User: A tyrosine is the only aromatic residue in the site on this target, a DUF1565 domain-containing protein from Methyloceanibacter. What makes a nanobody suit that surface?

Target: MTWYVDPKTGLDSNDGRTPETAFKTLSHAIGAASKGDTVLLAAGAYDQDLPRLVGAARVARVTVGVVGGH

Starting nanobody: EVQLVESGGGLVQPGGSLRLSCAASGRISSIFVMGWYRQAPGKGRELVAGILTLVDSRGYADSVKGRFTISRDNAKNTLYLQMNSLRPEDTAVYYCAFVKLGGGYTLDDSDAYWGQGTLVTVSS

Computed backbone of the complex, before any changes:
């Protein structure tokens, strides 16, 4: 499955399934994703996520990319 | 094998400045998160500042905003922390951590590396 995160326009109450219904935080998307899922990041400020990412990396096995990445 | 080496710690007077460096001893090609943490005696380790590399997003603990600046040299895989206006409560061992992405930008427990720490003491 693919999940979308947009810190500018997203809401963690969204379903995270399209760019238009993206989650707000990377931490929320990692919590929603199953092993082997993909999380795509829009450009923006992710400063609320940074404290959790090292800890989340110890329990989550998801692929992380960027929206529109080459 | 990759090793992270912190440097730049020391004794400084309140109001002073220090610049910490964190260098990787091996080649790291897919770094997802770079961060500085600190641990004061008898306390837990806390995030000071970090970079989410894929989107170049930087974040700071509230206690250091406006005083500390995180930066990196992408060519050297080196992480820096410029610490200005130091206070006694900034006294701690400072650690760097790199989270490497496994072969498809996958987050995994085995992808986190920690340095040995560098002591910063702020005292008159």
């Amino acid at each position: 499955m693919t999940w979308y995160v947009d810190p500018k326009t997203g809401l963690d109450s969204n379903d995270g399934r399209t760019p238009e219904t993206a989650f707000k935080t990377l931490s929320h998307a990692i919590g929603a994703a199953s092993k082997g899922d993909t999380v795509l990041l829009a450009a923006g400020a992710y400063d609320q996520d940074l404290p959790r990412l090292v800890g989340a990396a110890r329990v989550a096995r998801v692929t992380v990319g960027v929206v529109g990445g080459h | 094998e990759v090793q992270l080496v912190e440097s730049g710690g020391g004794l400084v007077q309140p109001g002073g400045s220090l610049r910490l460096s964190c260098a990787a001893s091996g080649r790291i090609s897919s770094i997802f998160v770079m961060g500085w943490y600190r641990q004061a005696p008898g306390k837990g380790r806390e995030l000071v500042a970090g970079i989410l590399t894929l989107v170049d997003s930087r974040g700071y603990a509230d206690s250091v905003k406006g005083r500390f600046t995180i930066s990196r040299d992408n060519a050297k895989n080196t992480l820096y922390l410029q610490m200005n206006s130091l206070r006694p409560e900034d006294t701690a061992v400072y650690y760097c951590a790199f989270v490497k992405l496994g072969g498809g930008y996958t987050l995994d427990d085995s992808d986190a590396y920690w340095g040995q720490g560098t002591l910063v003491t702020v005292s008159s």

Expert: Comparing each candidate with the parent sequence, the best design so far, gives clues. All structures and binding outcomes here are predicted, not measured. Numbering runs sequentially along each chain and follows no antibody scheme.

User: What happens with binder R to T at position 58 and T to M at position 106?

Expert: Computed binding stays about level, so neither substitution is kept. In CDR2, either side chain at 58 only grazes target D47 and L50. In CDR3, T106 rests against target R61, while methionine finds no lasting partner, suggesting that this contact is dispensable.

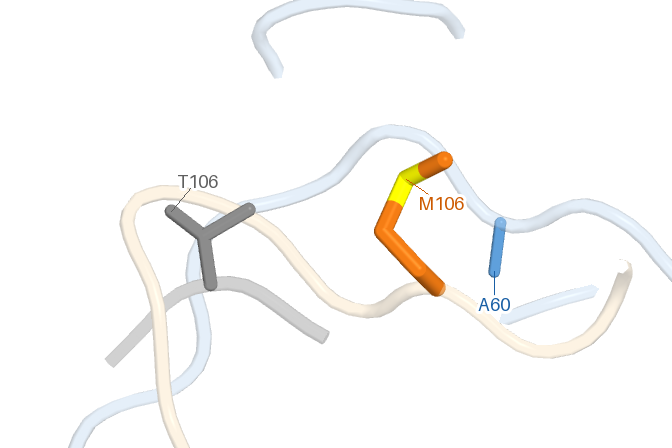
T to M at position 106 near target A60, with the old binder laid onto the new pose, the old side chain gray, the new one orange and target residues blue. The close-ups each come from a single predicted structure, whose polar contacts are dashed; the text follows the consensus of the predictions, so the two can differ.

User: How about G to W at position 50 and S to R at position 57, both in CDR2?

Expert: This candidate is predicted to bind worse and is dropped. Binder G50 skims target L50, while S57 lies against target A45 and Y46 and hydrogen-bonds to the Y46 backbone. The altered binder cannot be placed reliably, so crowding by the larger side chains is only an inference.

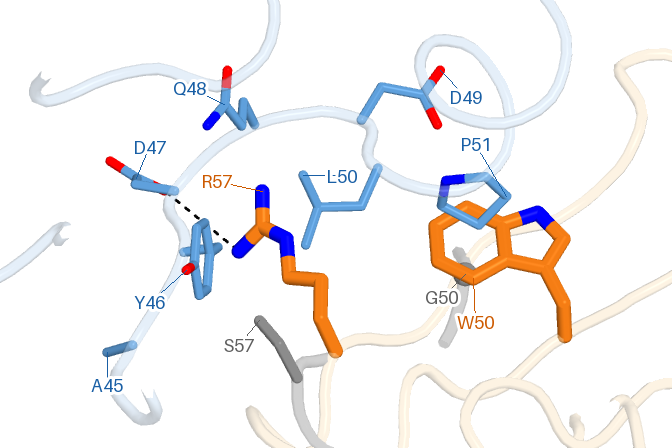
G to W at position 50 and S to R at position 57, with target A45 through P51.

User: And in CDR3, L to F at position 107 with D to R at position 109?

Expert: The modelled interaction is about as strong, and the parent sequence stays. F107 keeps leucine's backbone hydrogen bond to target V62 and trades target A57 for the hydrophobic I30, V59 and V64. Binder 109 leaves target R58 for G55, A56, A57 and V59, hydrogen-bonding to the A57 backbone. The added contacts bring no evident benefit.

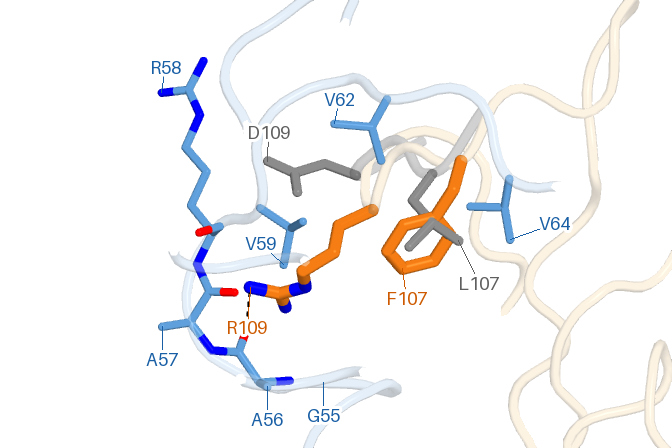
L to F at position 107 and D to R at position 109, with target G55 through V59, V62 and V64.

User: What about V to W at position 55 and T to H at position 106?

Expert: Computed binding goes down, and both are discarded. Binder V55 in CDR2 nestles among target L41, Y46 and V66, and T106 meets target R61. No dependable pose emerges afterward. Tryptophan may overfill that hydrophobic patch, though histidine could share the blame.

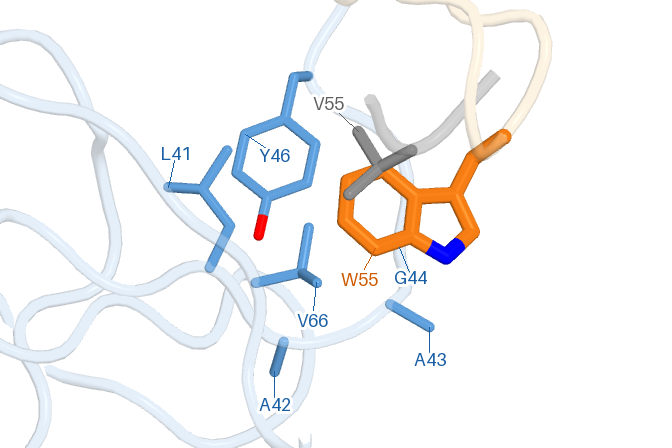
V to W at position 55, with target L41 through G44, Y46 and V66.

User: Suppose R to T at position 58 comes with A to V at position 112?

Expert: Predicted binding is much the same, so the parent sequence stands. Binder 58 still brushes target D47 and L50, and CDR3 position 112 has no stable contact either way. Elsewhere, framework Y37 gains packing and a hydrogen bond with target G55, and binder L52 reaches target L50, to no clear advantage.

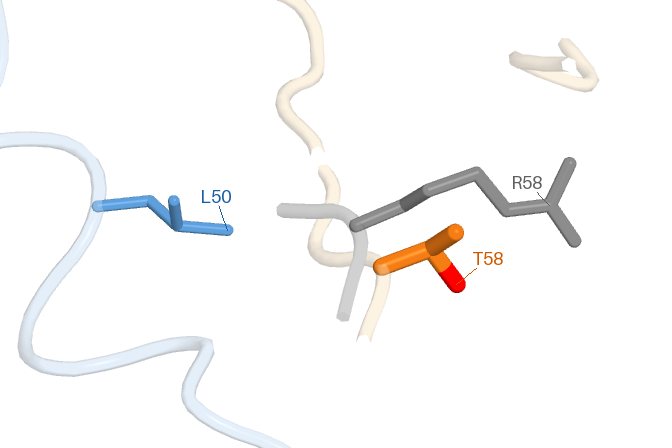
R to T at position 58, beside target L50.

User: What of Y to V at position 105 with T to M at position 106?

Expert: The modelled interaction holds about steady, and neither is adopted. Binder Y105 pairs backbone to backbone with target V64, whereas valine only skirts target A57, A60 and R61. Position 106 shifts from target R61 to A57, R58 and V59, while binder V33 and V99 lose target L53 and V54, respectively. The gains and losses may cancel.

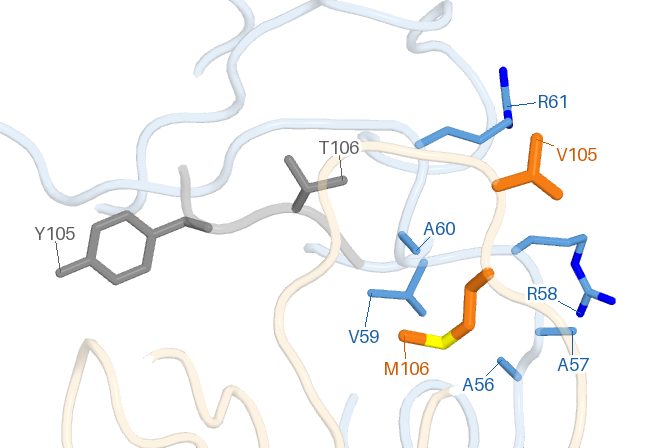
Y to V at position 105 and T to M at position 106, with target A56 through R61 and the old binder laid onto the new pose.

User: And Y to W at position 105 with L to W at position 107?

Expert: Computed binding hardly moves, leaving the parent sequence in place. The backbone hydrogen bonds to target V64 and V62 survive, and W107 leans on target L53 and V59 instead of A57. This stretch seems to tolerate large rings, perhaps because its hydrogen bonds use the main chain.

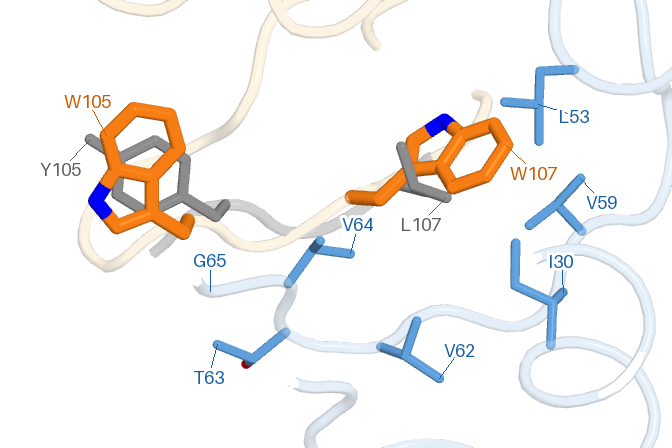
Y to W at position 105 and L to W at position 107, with target I30, L53, V59 and V62 through G65.

User: How do L to F at position 52 and S to M at position 57 fare?

Expert: The modelled interaction gets weaker, so they are set aside. Both original CDR2 residues touch target Y46, and the candidate has no trustworthy pose. Methionine lacks serine's hydrogen-bonding hydroxyl, and phenylalanine is bulkier than leucine; either could matter.

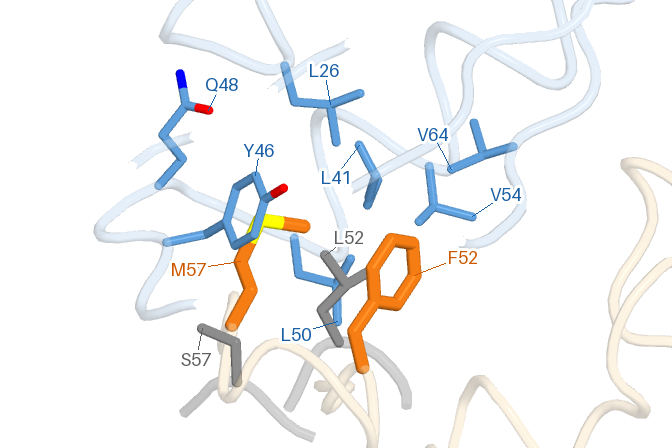
L to F at position 52 and S to M at position 57, with target residues including L41, Y46 and L50.

User: What about I to T at position 51 and S to Y at position 57?

Expert: The pair is predicted to bind worse and is not kept. Binder I51 has only glancing contact with target L50, while S57 sits against target A45 and Y46. The new arrangement is uncertain, but another setback with a large residue at 57 suggests limited room there.

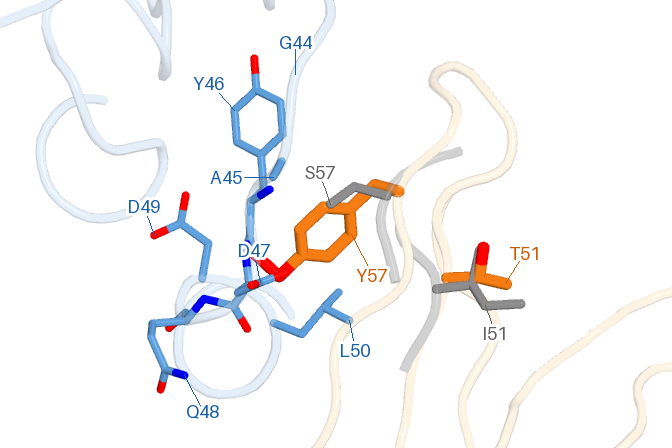
I to T at position 51 and S to Y at position 57, with target G44 through L50.

User: And L to V at position 52 with G to T at position 59?

Expert: Computed binding goes up, and this becomes the parent sequence. V52 retains target Y46 and adds L50. Where glycine only brushes target D47 and L50, T59 packs against both and hydrogen-bonds to the Y46 backbone. Threonine's methyl and hydroxyl plausibly suit this mixed surface, though neither substitution is tested alone.

Binder F32 also gains target L41, while binder V33 and Y37 engage target L50, the latter by a hydrogen bond to its backbone. Binder V55 and S57 release target Y46, and S57 now bonds to the backbone of target G44.

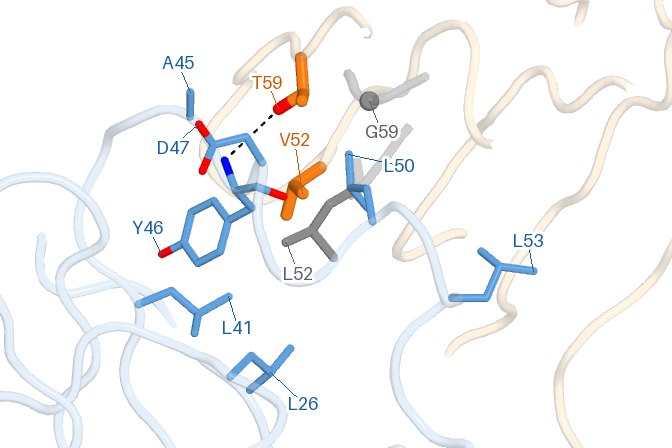
L to V at position 52 and G to T at position 59, with target residues including Y46, D47 and L50.

User: What follows from G to I at position 50 and S to L at position 57?

Expert: The modelled interaction gets much weaker, and both are rejected. Binder G50 lies just within reach of target L50, and S57 bonds to target G44, which leucine's side chain cannot do. No reliable pose results, so a need for small residues here remains an inference.

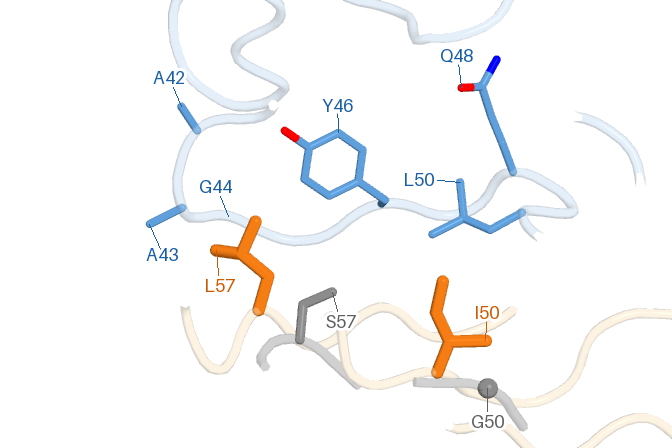
G to I at position 50 and S to L at position 57, with target residues including G44, Y46 and L50.

User: How about A to H at position 97 and L to N at position 107?

Expert: Computed binding goes down sharply, so the parent sequence stays. H97 grazes target L53, V54 and G55, where alanine has no steady contact. N107 loses leucine's packing against target V64 and its backbone bond to V62. Binder Y105 also loses its bond to target V64, and D109 leaves target R58, so a polar residue at 107 may unseat CDR3. In CDR2, V55 and S57 regain target Y46, while T59 switches its hydrogen bond to target D47.

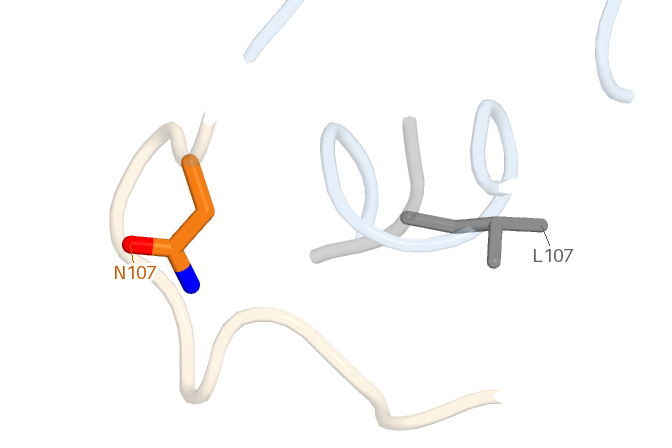
L to N at position 107, with the old binder laid onto the new pose and no target residue close enough to draw.

User: And V to L at position 52 with L to W at position 54?

Expert: This candidate is predicted to bind far worse and is discarded. Binder V52 contacts target Y46 and L50, and binder L54 contacts target V64; their replacements cannot be confidently located. Since the starting design accommodates leucine at 52, tryptophan's bulk is a reasonable suspect, although the reversal may cost something too.

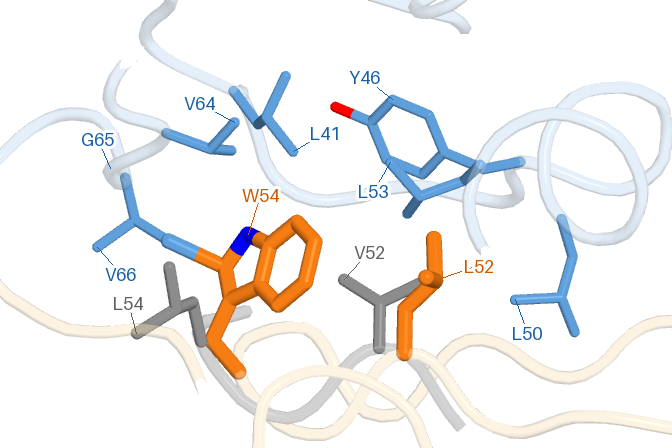
V to L at position 52 and L to W at position 54, with target residues including Y46, L50 and V64.

User: What about F to L at position 32 and T to G at position 59?

Expert: The modelled interaction becomes far weaker, and neither carries forward. F32 in CDR1 covers the hydrophobic target residues L26, L41 and V64, and T59 holds target Y46, D47 and L50. The candidate has no settled pose. Leucine may underfill the ring's space, and glycine has no side chain to do threonine's work.

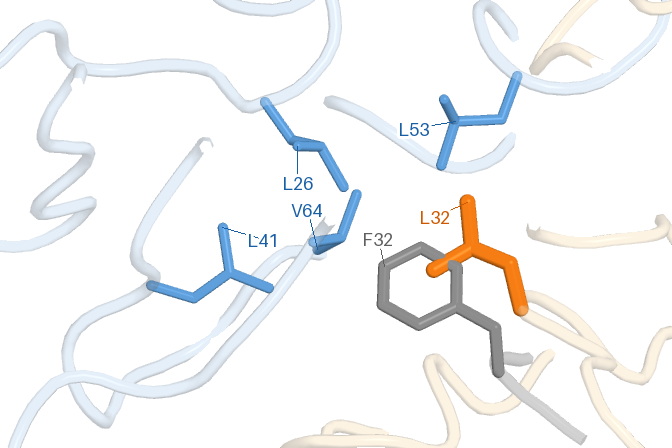
F to L at position 32, with target L26, L41, L53 and V64.

User: How do G to P at position 103 and A to D at position 112 fare?

Expert: The candidate is predicted to bind better and becomes the parent sequence. Neither original CDR3 residue has a lasting target contact, but the negative D112 forms a salt bridge with target R58. P103 still has no steady partner. It might stiffen the loop, so the bridge cannot take sole credit.

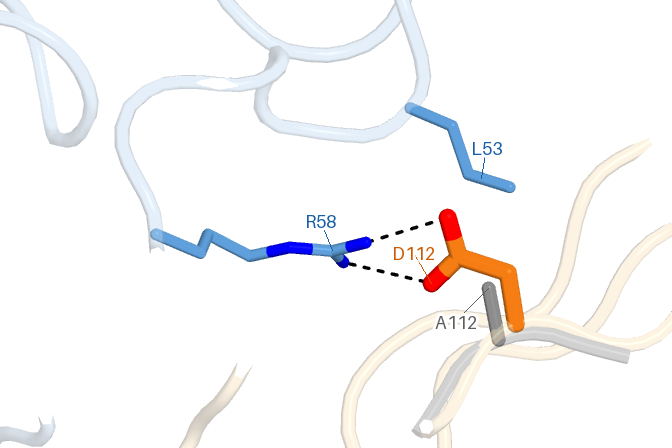
A to D at position 112, with target L53 and R58.

User: And Y to N at position 105 with L to D at position 107?

Expert: Computed binding goes down, so these are dropped. The backbone bonds to target V64 and V62 disappear, along with leucine's packing against V64. N105 merely brushes target A60, and D107 target K35. Binder D112 loses its salt bridge, although V33 gains target L53. Again, a polar residue at 107 seems ill suited to this hydrophobic strand.

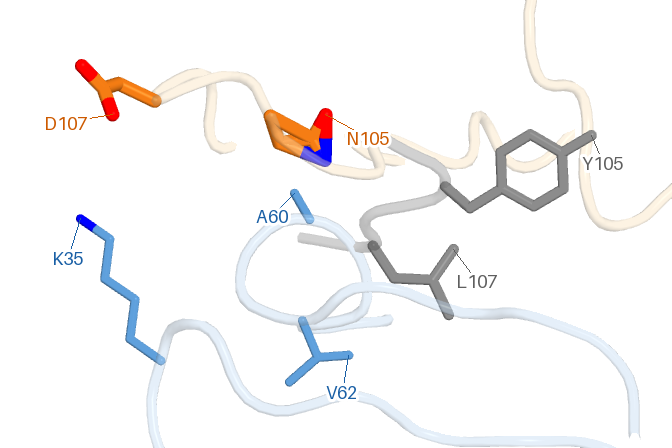
Y to N at position 105 and L to D at position 107, with target K35, A60 and V62 and the old binder laid onto the new pose.

User: What about T to V at position 53 and Y to M at position 105?

Expert: The modelled interaction gets stronger, and both are kept. Binder 53 in CDR2 has no stable target contact before or after, and M105 preserves tyrosine's backbone bond to target V64. Binder V33 gains target L53, but so does it in the preceding candidate, so the contacts do not clearly explain the gain.

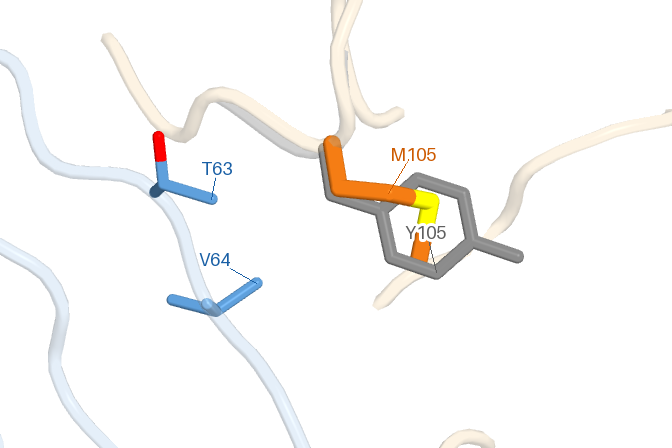
Y to M at position 105, with target T63 and V64.

User: Which design is best overall?

Expert: That candidate, which carries V52, V53, T59, P103, M105 and D112. It is predicted to bind far better than the start, with moderate confidence in its interface.

Its sequence: EVQLVESGGGLVQPGGSLRLSCAASGRISSIFVMGWYRQAPGKGRELVAGIVVLVDSRTYADSVKGRFTISRDNAKNTLYLQMNSLRPEDTAVYYCAFVKLGPGMTLDDSDDYWGQGTLVTVSS

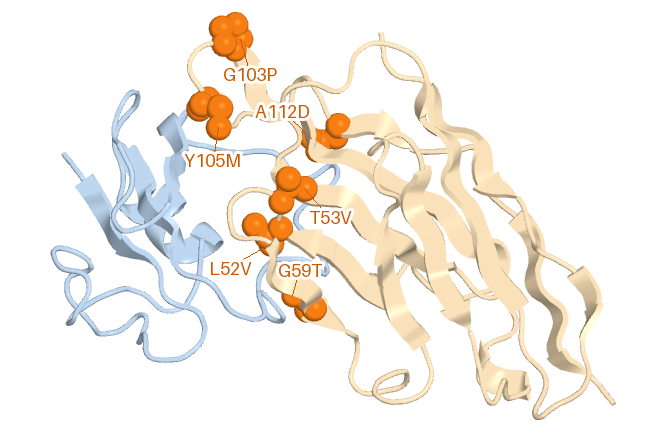
The whole final complex, with the target pale blue, the binder pale orange and side chains that differ from the start as orange spheres.

User: What does this target want from a binder?

Expert: The predictions favor hydrophobic coverage with a few polar anchors, though paired substitutions leave individual roles uncertain. The binder's aromatic F32 and aliphatic V33, V52, L54 and V55 cover the patch around target L41, Y46, L50 and V64, while binder Y37, L47, V99 and W114 meet target P51 or V54. Small hydroxyl-bearing residues at binder 57 and 59 hydrogen-bond to the backbone of the loop carrying the target's tyrosine.

In CDR3, the predictions favor backbone pairing at 105 and 107, with methionine at 105 in the best design and leucine or an aromatic residue at 107. Acidic residues at binder 108 and 112 complement target R61 and R58. The changes to avoid appear to be added bulk at binder 50, 52, 54, 55 or 57, smaller residues at 32 and 59, and asparagine or aspartate at 107.